Tuning a helical minibinder against the repressor AseR

The target is AseR, an HTH-type transcriptional repressor from Thermodesulfobacteriota: MREFLAVMKALSDENRVKILKLLQGRSLCVCEIRVALHIAQPTVSKHMKILERAGLVRHVKDGLWVNYEIADGVSSPYAASLLGSLRHWLSDVPEIEALAKSLSGIDRREICKK

The starting design is a 79-residue minibinder: MIEEIISSIETLEDQTREAIKNGKIKEAKKALKEFLESVVELAEEVDKLSEKEKEAYYSHLFYFMDVHLKLMAEIIKNS

Backbone model:
Amino acid sequence: MREFLAVMKALSDENRVKILKLLQGRSLCVCEIRVALHIAQPTVSKHMKILERAGLVRHVKDGLWVNYEIADGVSSPYAASLLGSLRHWLSDVPEIEALAKSLSGIDRREICKK
Amino acid sequence: MIEEIISSIETLEDQTREAIKNGKIKEAKKALKEFLESVVELAEEVDKLSEKEKEAYYSHLFYFMDVHLKLMAEIIKNS
Repeated sequence: MREFLAVMKALSDENRVKILKLLQGRSLCVCEIRVALHIAQPTVSKHMKILERAGLVRHVKDGLWVNYEIADGVSSPYAASLLGSLRHWLSDVPEIEALAKSLSGIDRREICKK
Repeated sequence: MIEEIISSIETLEDQTREAIKNGKIKEAKKALKEFLESVVELAEEVDKLSEKEKEAYYSHLFYFMDVHLKLMAEIIKNS
């Protein structure tokens, strides 16, 4: 039951649902998500921890970068079911498409400070 | 007790849909929060059952999870 509750908690925030939809298109770092959603980077990091605990995303290190991507759903039947529903529910939402498009003009090297 | 929780969840689903239809997005968010809280209560009560009895309610849990995502998506579309 804790797996179900973790998924429900992950879904309780609009920005976490938007993050999931953005990640369906490609992997993103916290900086890219910050710019797309116009929220503070520590808030994005908290969202990613919640999503990861729910089995909905995973992180992958690429050198100094930490990328996030949609999980495959094998860890939880609730996560698997949600990720399947997400692909169909938000696929043609103009607001989400605008968020995804806003990322195409962003160079991650310029926004992720070293 | 479980059936009463399920009935409350269904009522909150209808209230959320009505608030969205009427453009009352703040009310829709409040009703959806209450929906989530009631689904959590359902999951906690189901967790107390034997493994065999739990199987009768897994379809309810999956369904209400899907409803929550759908309602949240509708709120996003209308915000």

The site on AseR is largely helical and has two parts. An N-terminal stretch offers hydrophobic M1, F4, L5, M8 and L11, followed by S12, E14, V17 and K18. A later stretch contributes Y78, S81, L82, S85, L86, W89 and L90. Binder helix 2 lies against the first part, while helix 3 spans both.

The structures and effects on binding described here are a prediction model's presumably reasonable guesses, and none has been measured. Every mutation is in the binder, and each mutant is compared with the parent sequence, the best design up to that point.

1. What does L32Y do in helix 2? Result: The mutant ranks far worse. L32 has no steady contact with AseR, whereas tyrosine hydrogen bonds to the backbone of target L11. Elsewhere, binder I76 loses target K18. The ring may cost more to accommodate than its hydrogen bond repays.

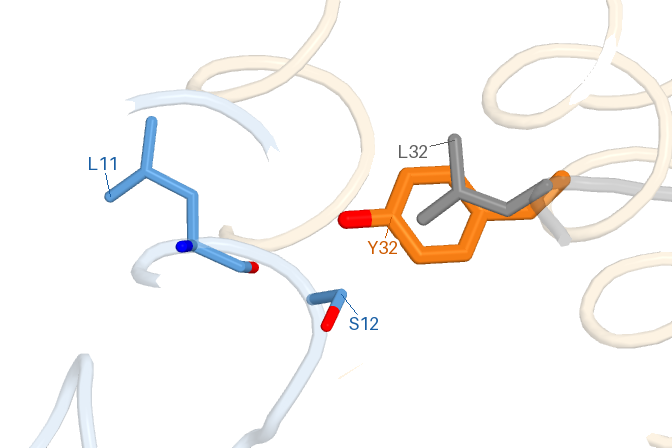
L32Y beside target L11 and S12, with the old side chain in gray, the new one in orange and target residues in blue. In every panel, a dashed line is a polar contact in that particular model; the description keeps to bonds found in a majority of the models.

2. How does K29Y, also in helix 2, fare? Result: It is predicted to destabilize the complex. Lysine forms a salt bridge with target E14. Tyrosine hydrogen bonds to that glutamate and rests against it, but a neutral partner probably cannot replace the charge attraction.

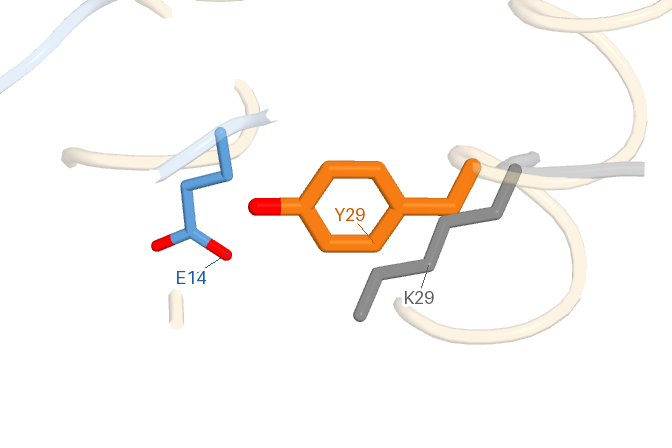
K29Y next to target E14.

3. What if helix 2 takes L32Y, L36V and A43G together? Result: Affinity is expected to fall sharply. Y32 again bonds to the backbone of target L11, while V36 only grazes target M8 and S12, and G43 hardly reaches target M1 and F4. L32Y alone ranks far worse too, so the effect of the smaller side chains is unclear.

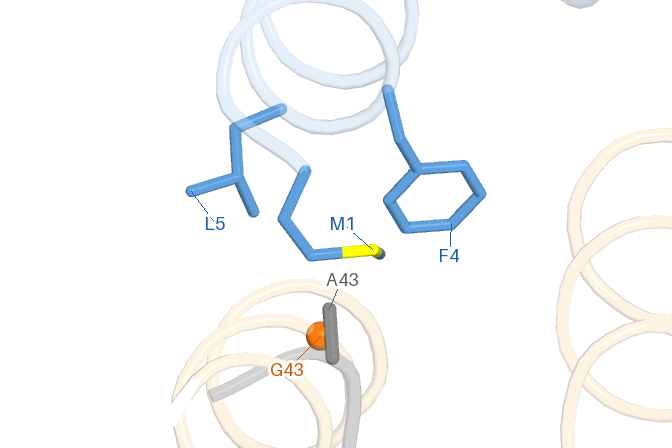
A43G with target M1, F4 and L5.

4. Does V40M in helix 2 make a difference? Result: It is predicted to be harmless but no help, and the parent sequence stays. Methionine keeps valine's contact with target L5 and adds target M8, while binder V46 loses target M1. These changes may offset each other.

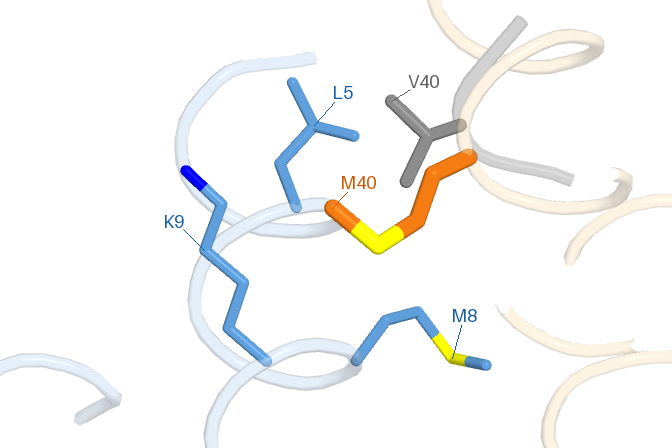
V40M near target L5, M8 and K9.

5. What happens when L32Y and V40M join A73S in helix 3? Result: The combination ranks worse. Y32 only brushes target L11 and S12, M40 lies against target L5 and K9, and S73 keeps alanine's contact with target L90. Tyrosine is the likeliest culprit, given its effect alone.

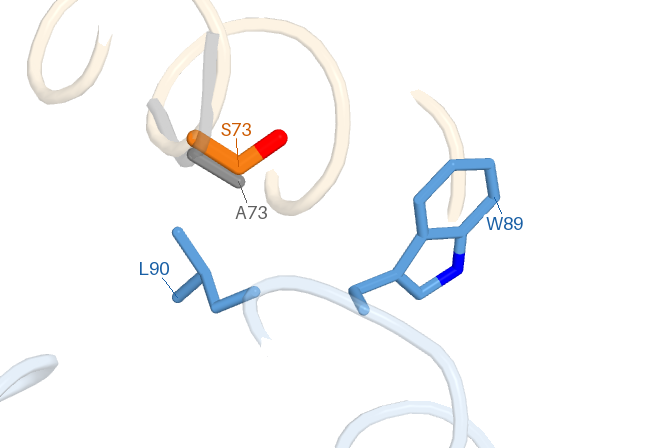
A73S beside target W89 and L90.

6. How does helix 3 respond to L61M, H68F and K70R? Result: The set is predicted to be harmful. Each position keeps its target partners: M1 and F4 for residue 61, M8 and L11 for 68, and W89 for 70. The contacts do not explain the drop.

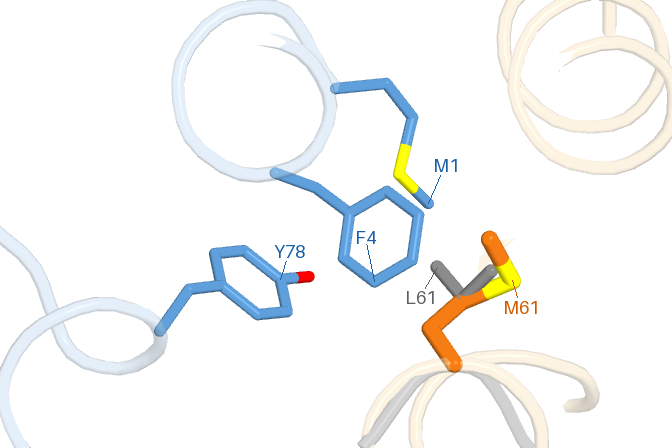
L61M with target M1, F4 and Y78.

7. What about M65Y, K70Q and I76L along helix 3? Result: They are predicted to destabilize the complex severely. M65 nestles among target F4, V7, M8, Y78 and L82. Tyrosine loses target Y78, adds L11 and S85, and bonds to the L82 backbone. Q70 stays on target W89, but L76 gives up target V17 and K18. Flexible methionine may fit this hydrophobic patch better than a rigid ring, though the mutations are not separated.

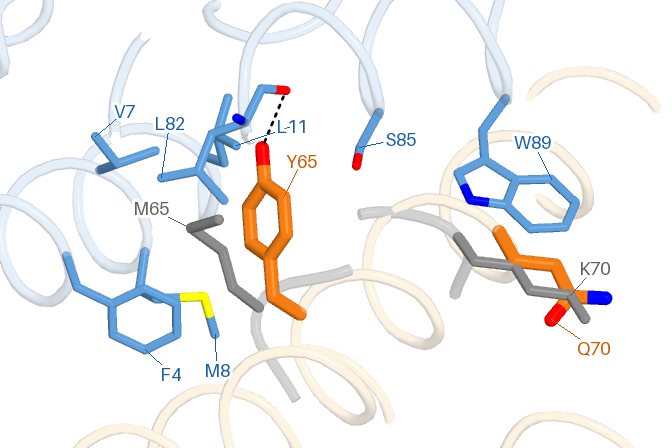
M65Y and K70Q among target F4, M8, L11, L82, S85 and W89.

8. Do L36T, L69I and I76L shift the balance? Result: The mutant ranks about the same and is not kept. T36 pulls back from target M8 and S12, whereas I69 in helix 3 adds target L11, W89 and L90 to its contacts. L76 trades target V17 and K18 for V93. Gains and losses may cancel.

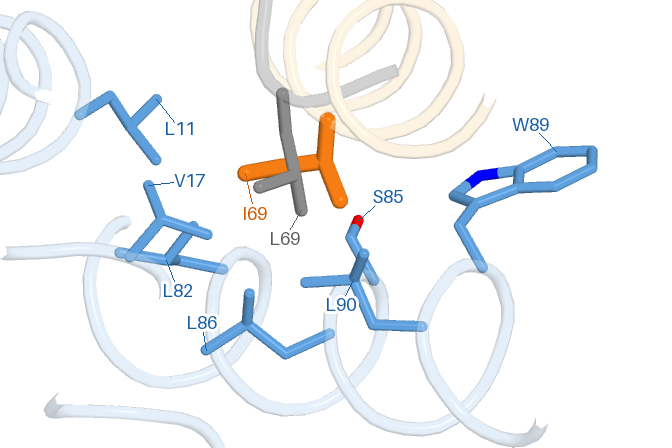
L69I surrounded by target L11, L82, S85, L86, W89 and L90.

9. What follows from F62L, L69V and K70V in helix 3? Result: They are expected to reduce affinity. Residue 62 loses target P77 and S81, keeping only Y78. Residue 69 gains target L11 but loses S85 and L86, and V70 remains on target W89. Smaller side chains plausibly cover this surface less well.

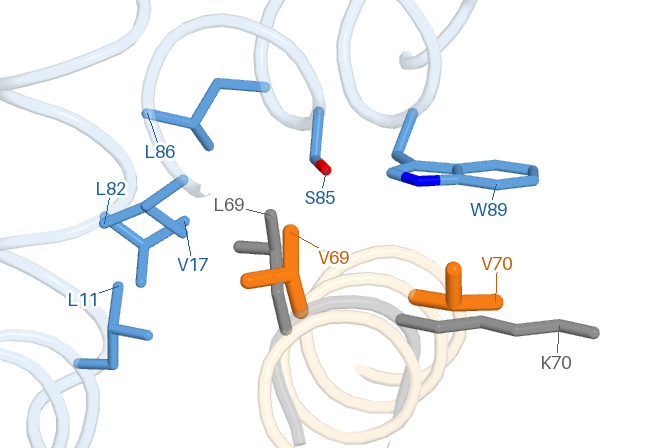
L69V and K70V with target L11, L82, S85, L86 and W89.

10. How do V46E, Y58E and I76V play out at the ends of the interface? Result: This mutant ranks worse. E46 lets go of target M1, as does binder L61, and E58 only skims target Y78. V76 keeps target K18 but exchanges E14 and V17 for L90. Glutamates may be poor neighbors for AseR's nonpolar M1 side chain, although I76V could also contribute.

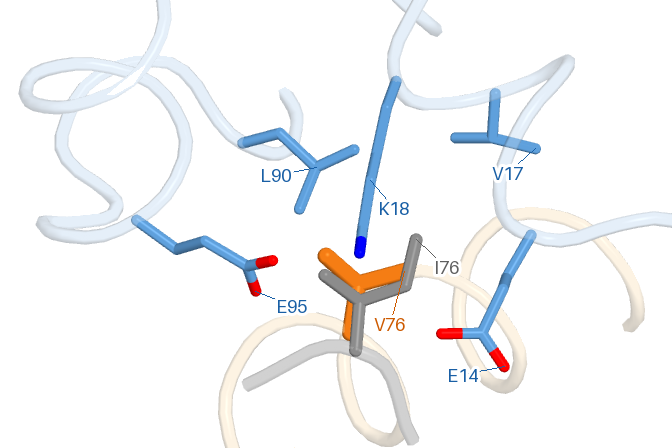
I76V near target E14, V17, K18 and L90.

11. What does L36V do by itself? Result: It is predicted to stabilize the complex, and this mutant becomes the parent sequence. Leucine touches target M8 and S12, while valine keeps only M8. Binder V39, H68 and L69 gain target M8, S12 and L11, respectively, so the shorter side chain may let its neighbors settle closer. In mutant 3, the accompanying mutations presumably mask this benefit.

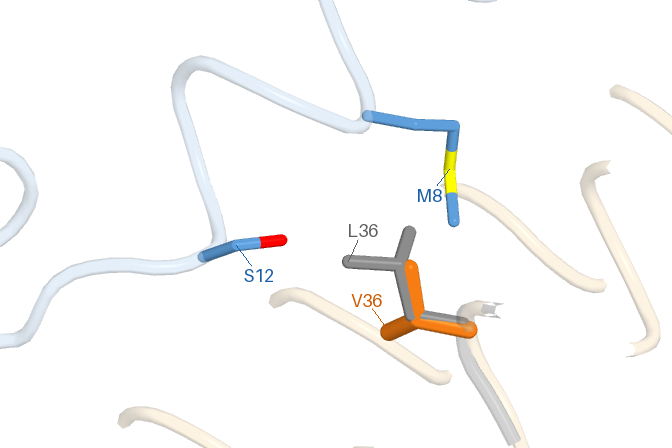
L36V beside target M8 and S12.

12. What comes of V39F, V40A and A43E in helix 2? Result: The trio is predicted to be very harmful. F39 adds target L5, which A40 still touches. E43 leaves target M1, reaches R2 and bonds to the backbone of F4 and L5. Binder D47 and L61 also lose target M1. Added bulk and charge may disturb the fit around AseR's N-terminus.

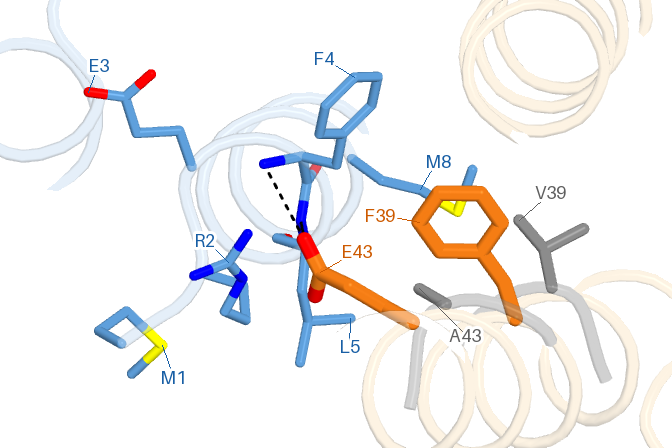
A43E and V39F with target M1, R2, F4, L5 and M8.

13. Does trimming helix 3 with H68A matter? Result: Expected affinity is about unchanged, and the parent sequence keeps histidine. H68 sits against target M8, L11 and S12, whereas alanine scarcely reaches the first two. Binder M72 picks up target S12, perhaps compensating.

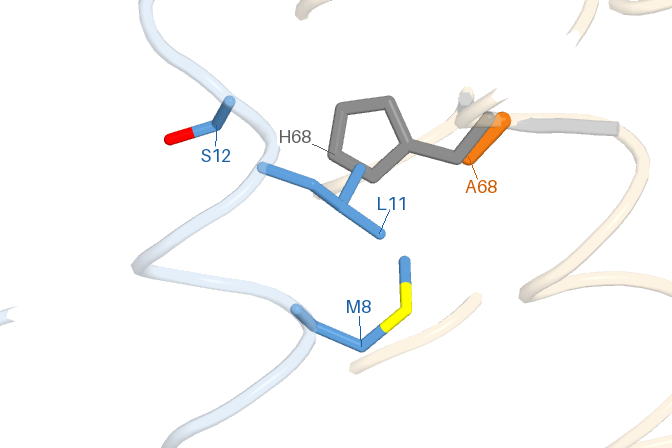
H68A facing target M8, L11 and S12.

14. How do L61R, L69F and I76R fare in helix 3? Result: The mutant ranks far worse. The model cannot place it reliably, so its contacts are unknown. In the parent sequence, L61 meets target M1 and F4, L69 meets target L11, L82, S85 and L86, and I76 meets target E14, V17, K18 and I96. Charge or bulk could disrupt any of these spots.

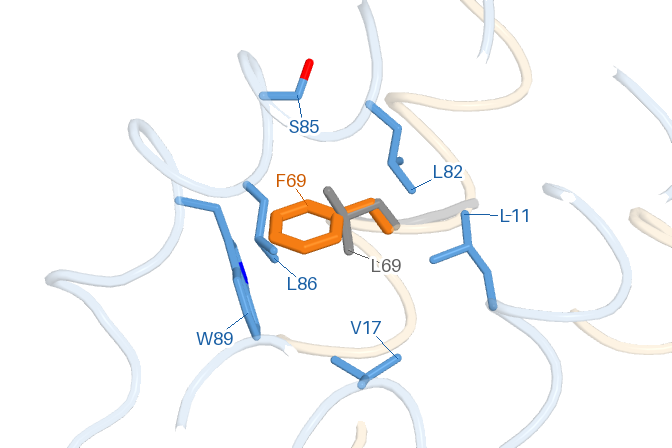
L69F laid onto the parent sequence's pose, with target L11, L82, S85 and L86.

15. What about one mutation per helix, with D14S, V39I and H68Y? Result: The set is expected to enhance affinity, and all three join L36V in the parent sequence. Binder residue 14 has no steady target contact before or after, and I39 loses valine's contacts with target F4 and M8. Y68 leaves target M8, keeps L11 and S12, and hydrogen bonds to the L11 backbone. That bond is a tempting explanation, but helix 2 also changes partners, and no mutant isolates H68Y.

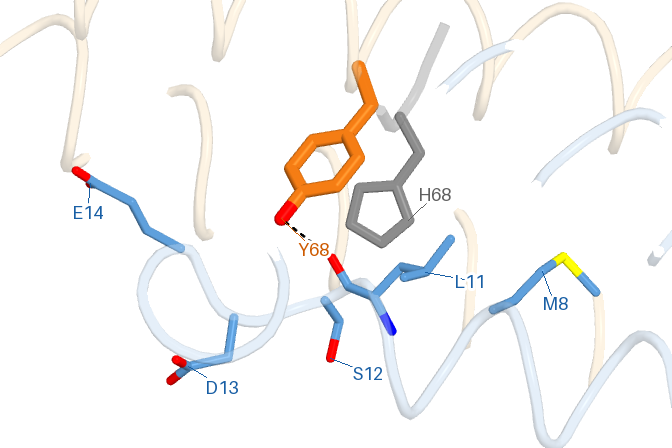
H68Y beside target M8, L11 and S12.

16. What happens with the reversion I39V plus F62H and A73S? Result: Together they are predicted to destabilize the complex. Residue 39 has no steady target contact either way. H62 hydrogen bonds to target S81 but loses L82, and S73 bonds to the backbone of target W89 but loses L90. Trading leucine contacts for hydrogen bonds may be a poor bargain, since polar groups must shed water first.

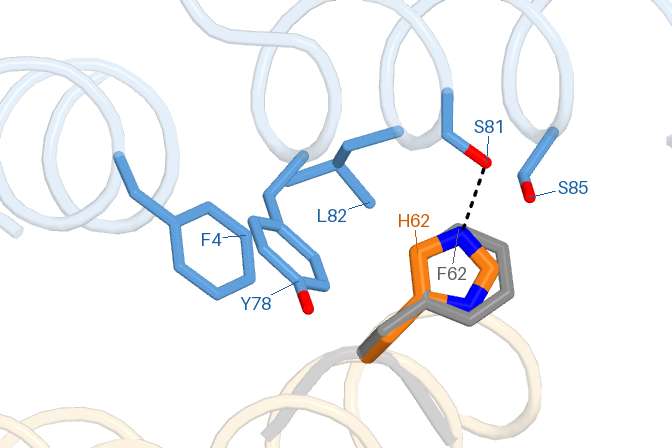
F62H near target Y78, S81, L82 and S85.

17. Where do D66H, K70H and M72R in helix 3 lead? Result: They are expected to reduce affinity greatly. D66 hydrogen bonds to target S85 and W89, while histidine bonds to target S81 and S85. H70 stays on target W89. R72 keeps target V17 but loses E14, despite their opposite charges. The lost tryptophan bond may contribute, as may shifted contacts along helix 2.

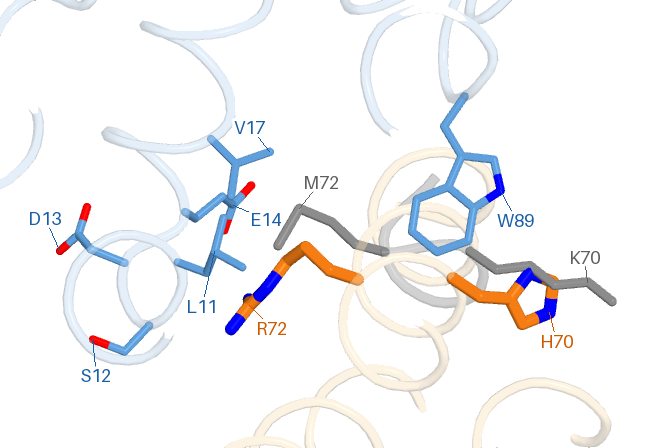
M72R and K70H with target E14, V17 and W89.

18. What is the effect of L61K, K70W and A73M on the same helix? Result: The design ranks far worse. K61 loses target M1 and M8 and hydrogen bonds to target Y78. W70 keeps target W89, while M73 leaves it and adds target K21 and V93. Putting a charge on the hydrophobic patch is one plausible cause, and the added bulk is another.

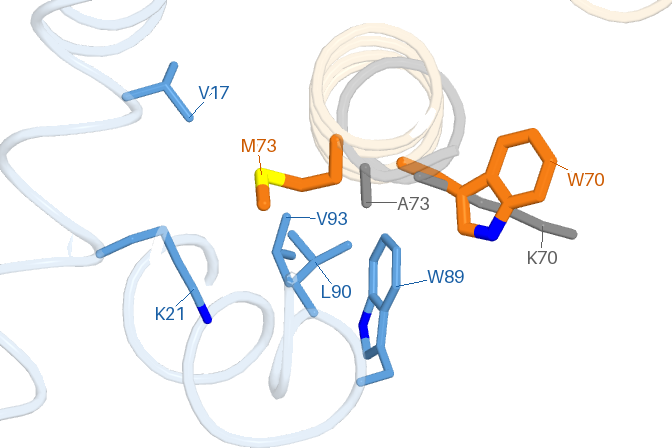
A73M and K70W among target K21, W89, L90 and V93.

19. How does D66I fare alone? Result: It is predicted to be harmful. Isoleucine touches target L82 but cannot make aspartate's hydrogen bonds to target S85 and W89, and binder L69 loses target S85. Together with mutant 17, this suggests that bonding to both partners matters.

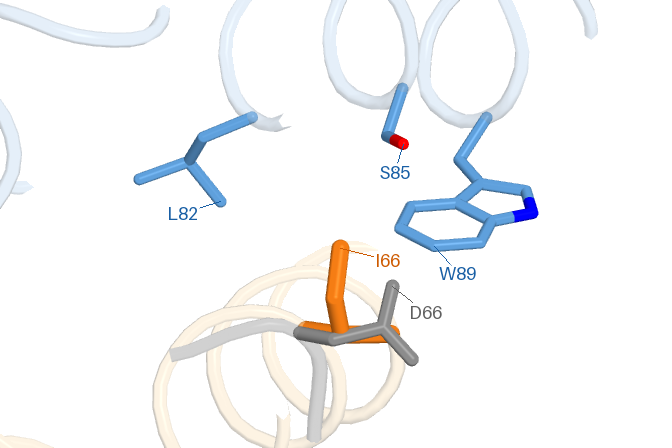
D66I beside target L82, S85 and W89.

The best design overall is mutant 15, carrying D14S, L36V, V39I and H68Y. It ranks far better than the starting design, and its interface is predicted with confidence.

Its sequence is: MIEEIISSIETLESQTREAIKNGKIKEAKKALKEFVESIVELAEEVDKLSEKEKEAYYSHLFYFMDVYLKLMAEIIKNS

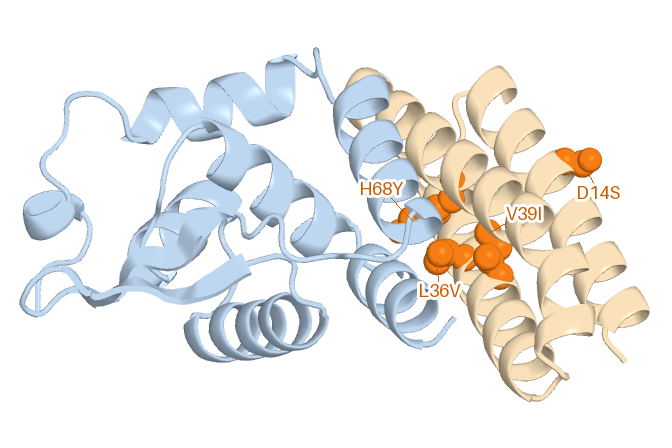
The final complex, with AseR in pale blue, the binder in pale orange and the side chains of D14S, L36V, V39I and H68Y as orange spheres.

So what does AseR want from a binder? The predictions favor a mostly hydrophobic helix 3 bridging both parts of the site. Binder L61 and M65 cover target M1, F4 and M8, while binder F62 and L69 gather around target L82. Binder A73 fits against target W89 and L90, and binder M72 and I76 cover the region around target E14. Most evidence for these positions comes from combined mutations, so individual preferences remain tentative.

The favored polar contacts are specific: aspartate at 66 for target S85 and W89, and possibly tyrosine at 68 for the backbone of target L11. On helix 2, compact valine is preferred to leucine at 36. Lysine outranks tyrosine at 29, although its salt bridge is not among the final contacts.

The predictions argue against tyrosine at 32 and, less directly, against charges at 43, 46 and 61, rings at 65 and 69, and polar replacements at 62 and 73. Several lower-ranking mutants gain hydrogen bonds, so each new bond should be weighed against the packing or charge pairing it displaces.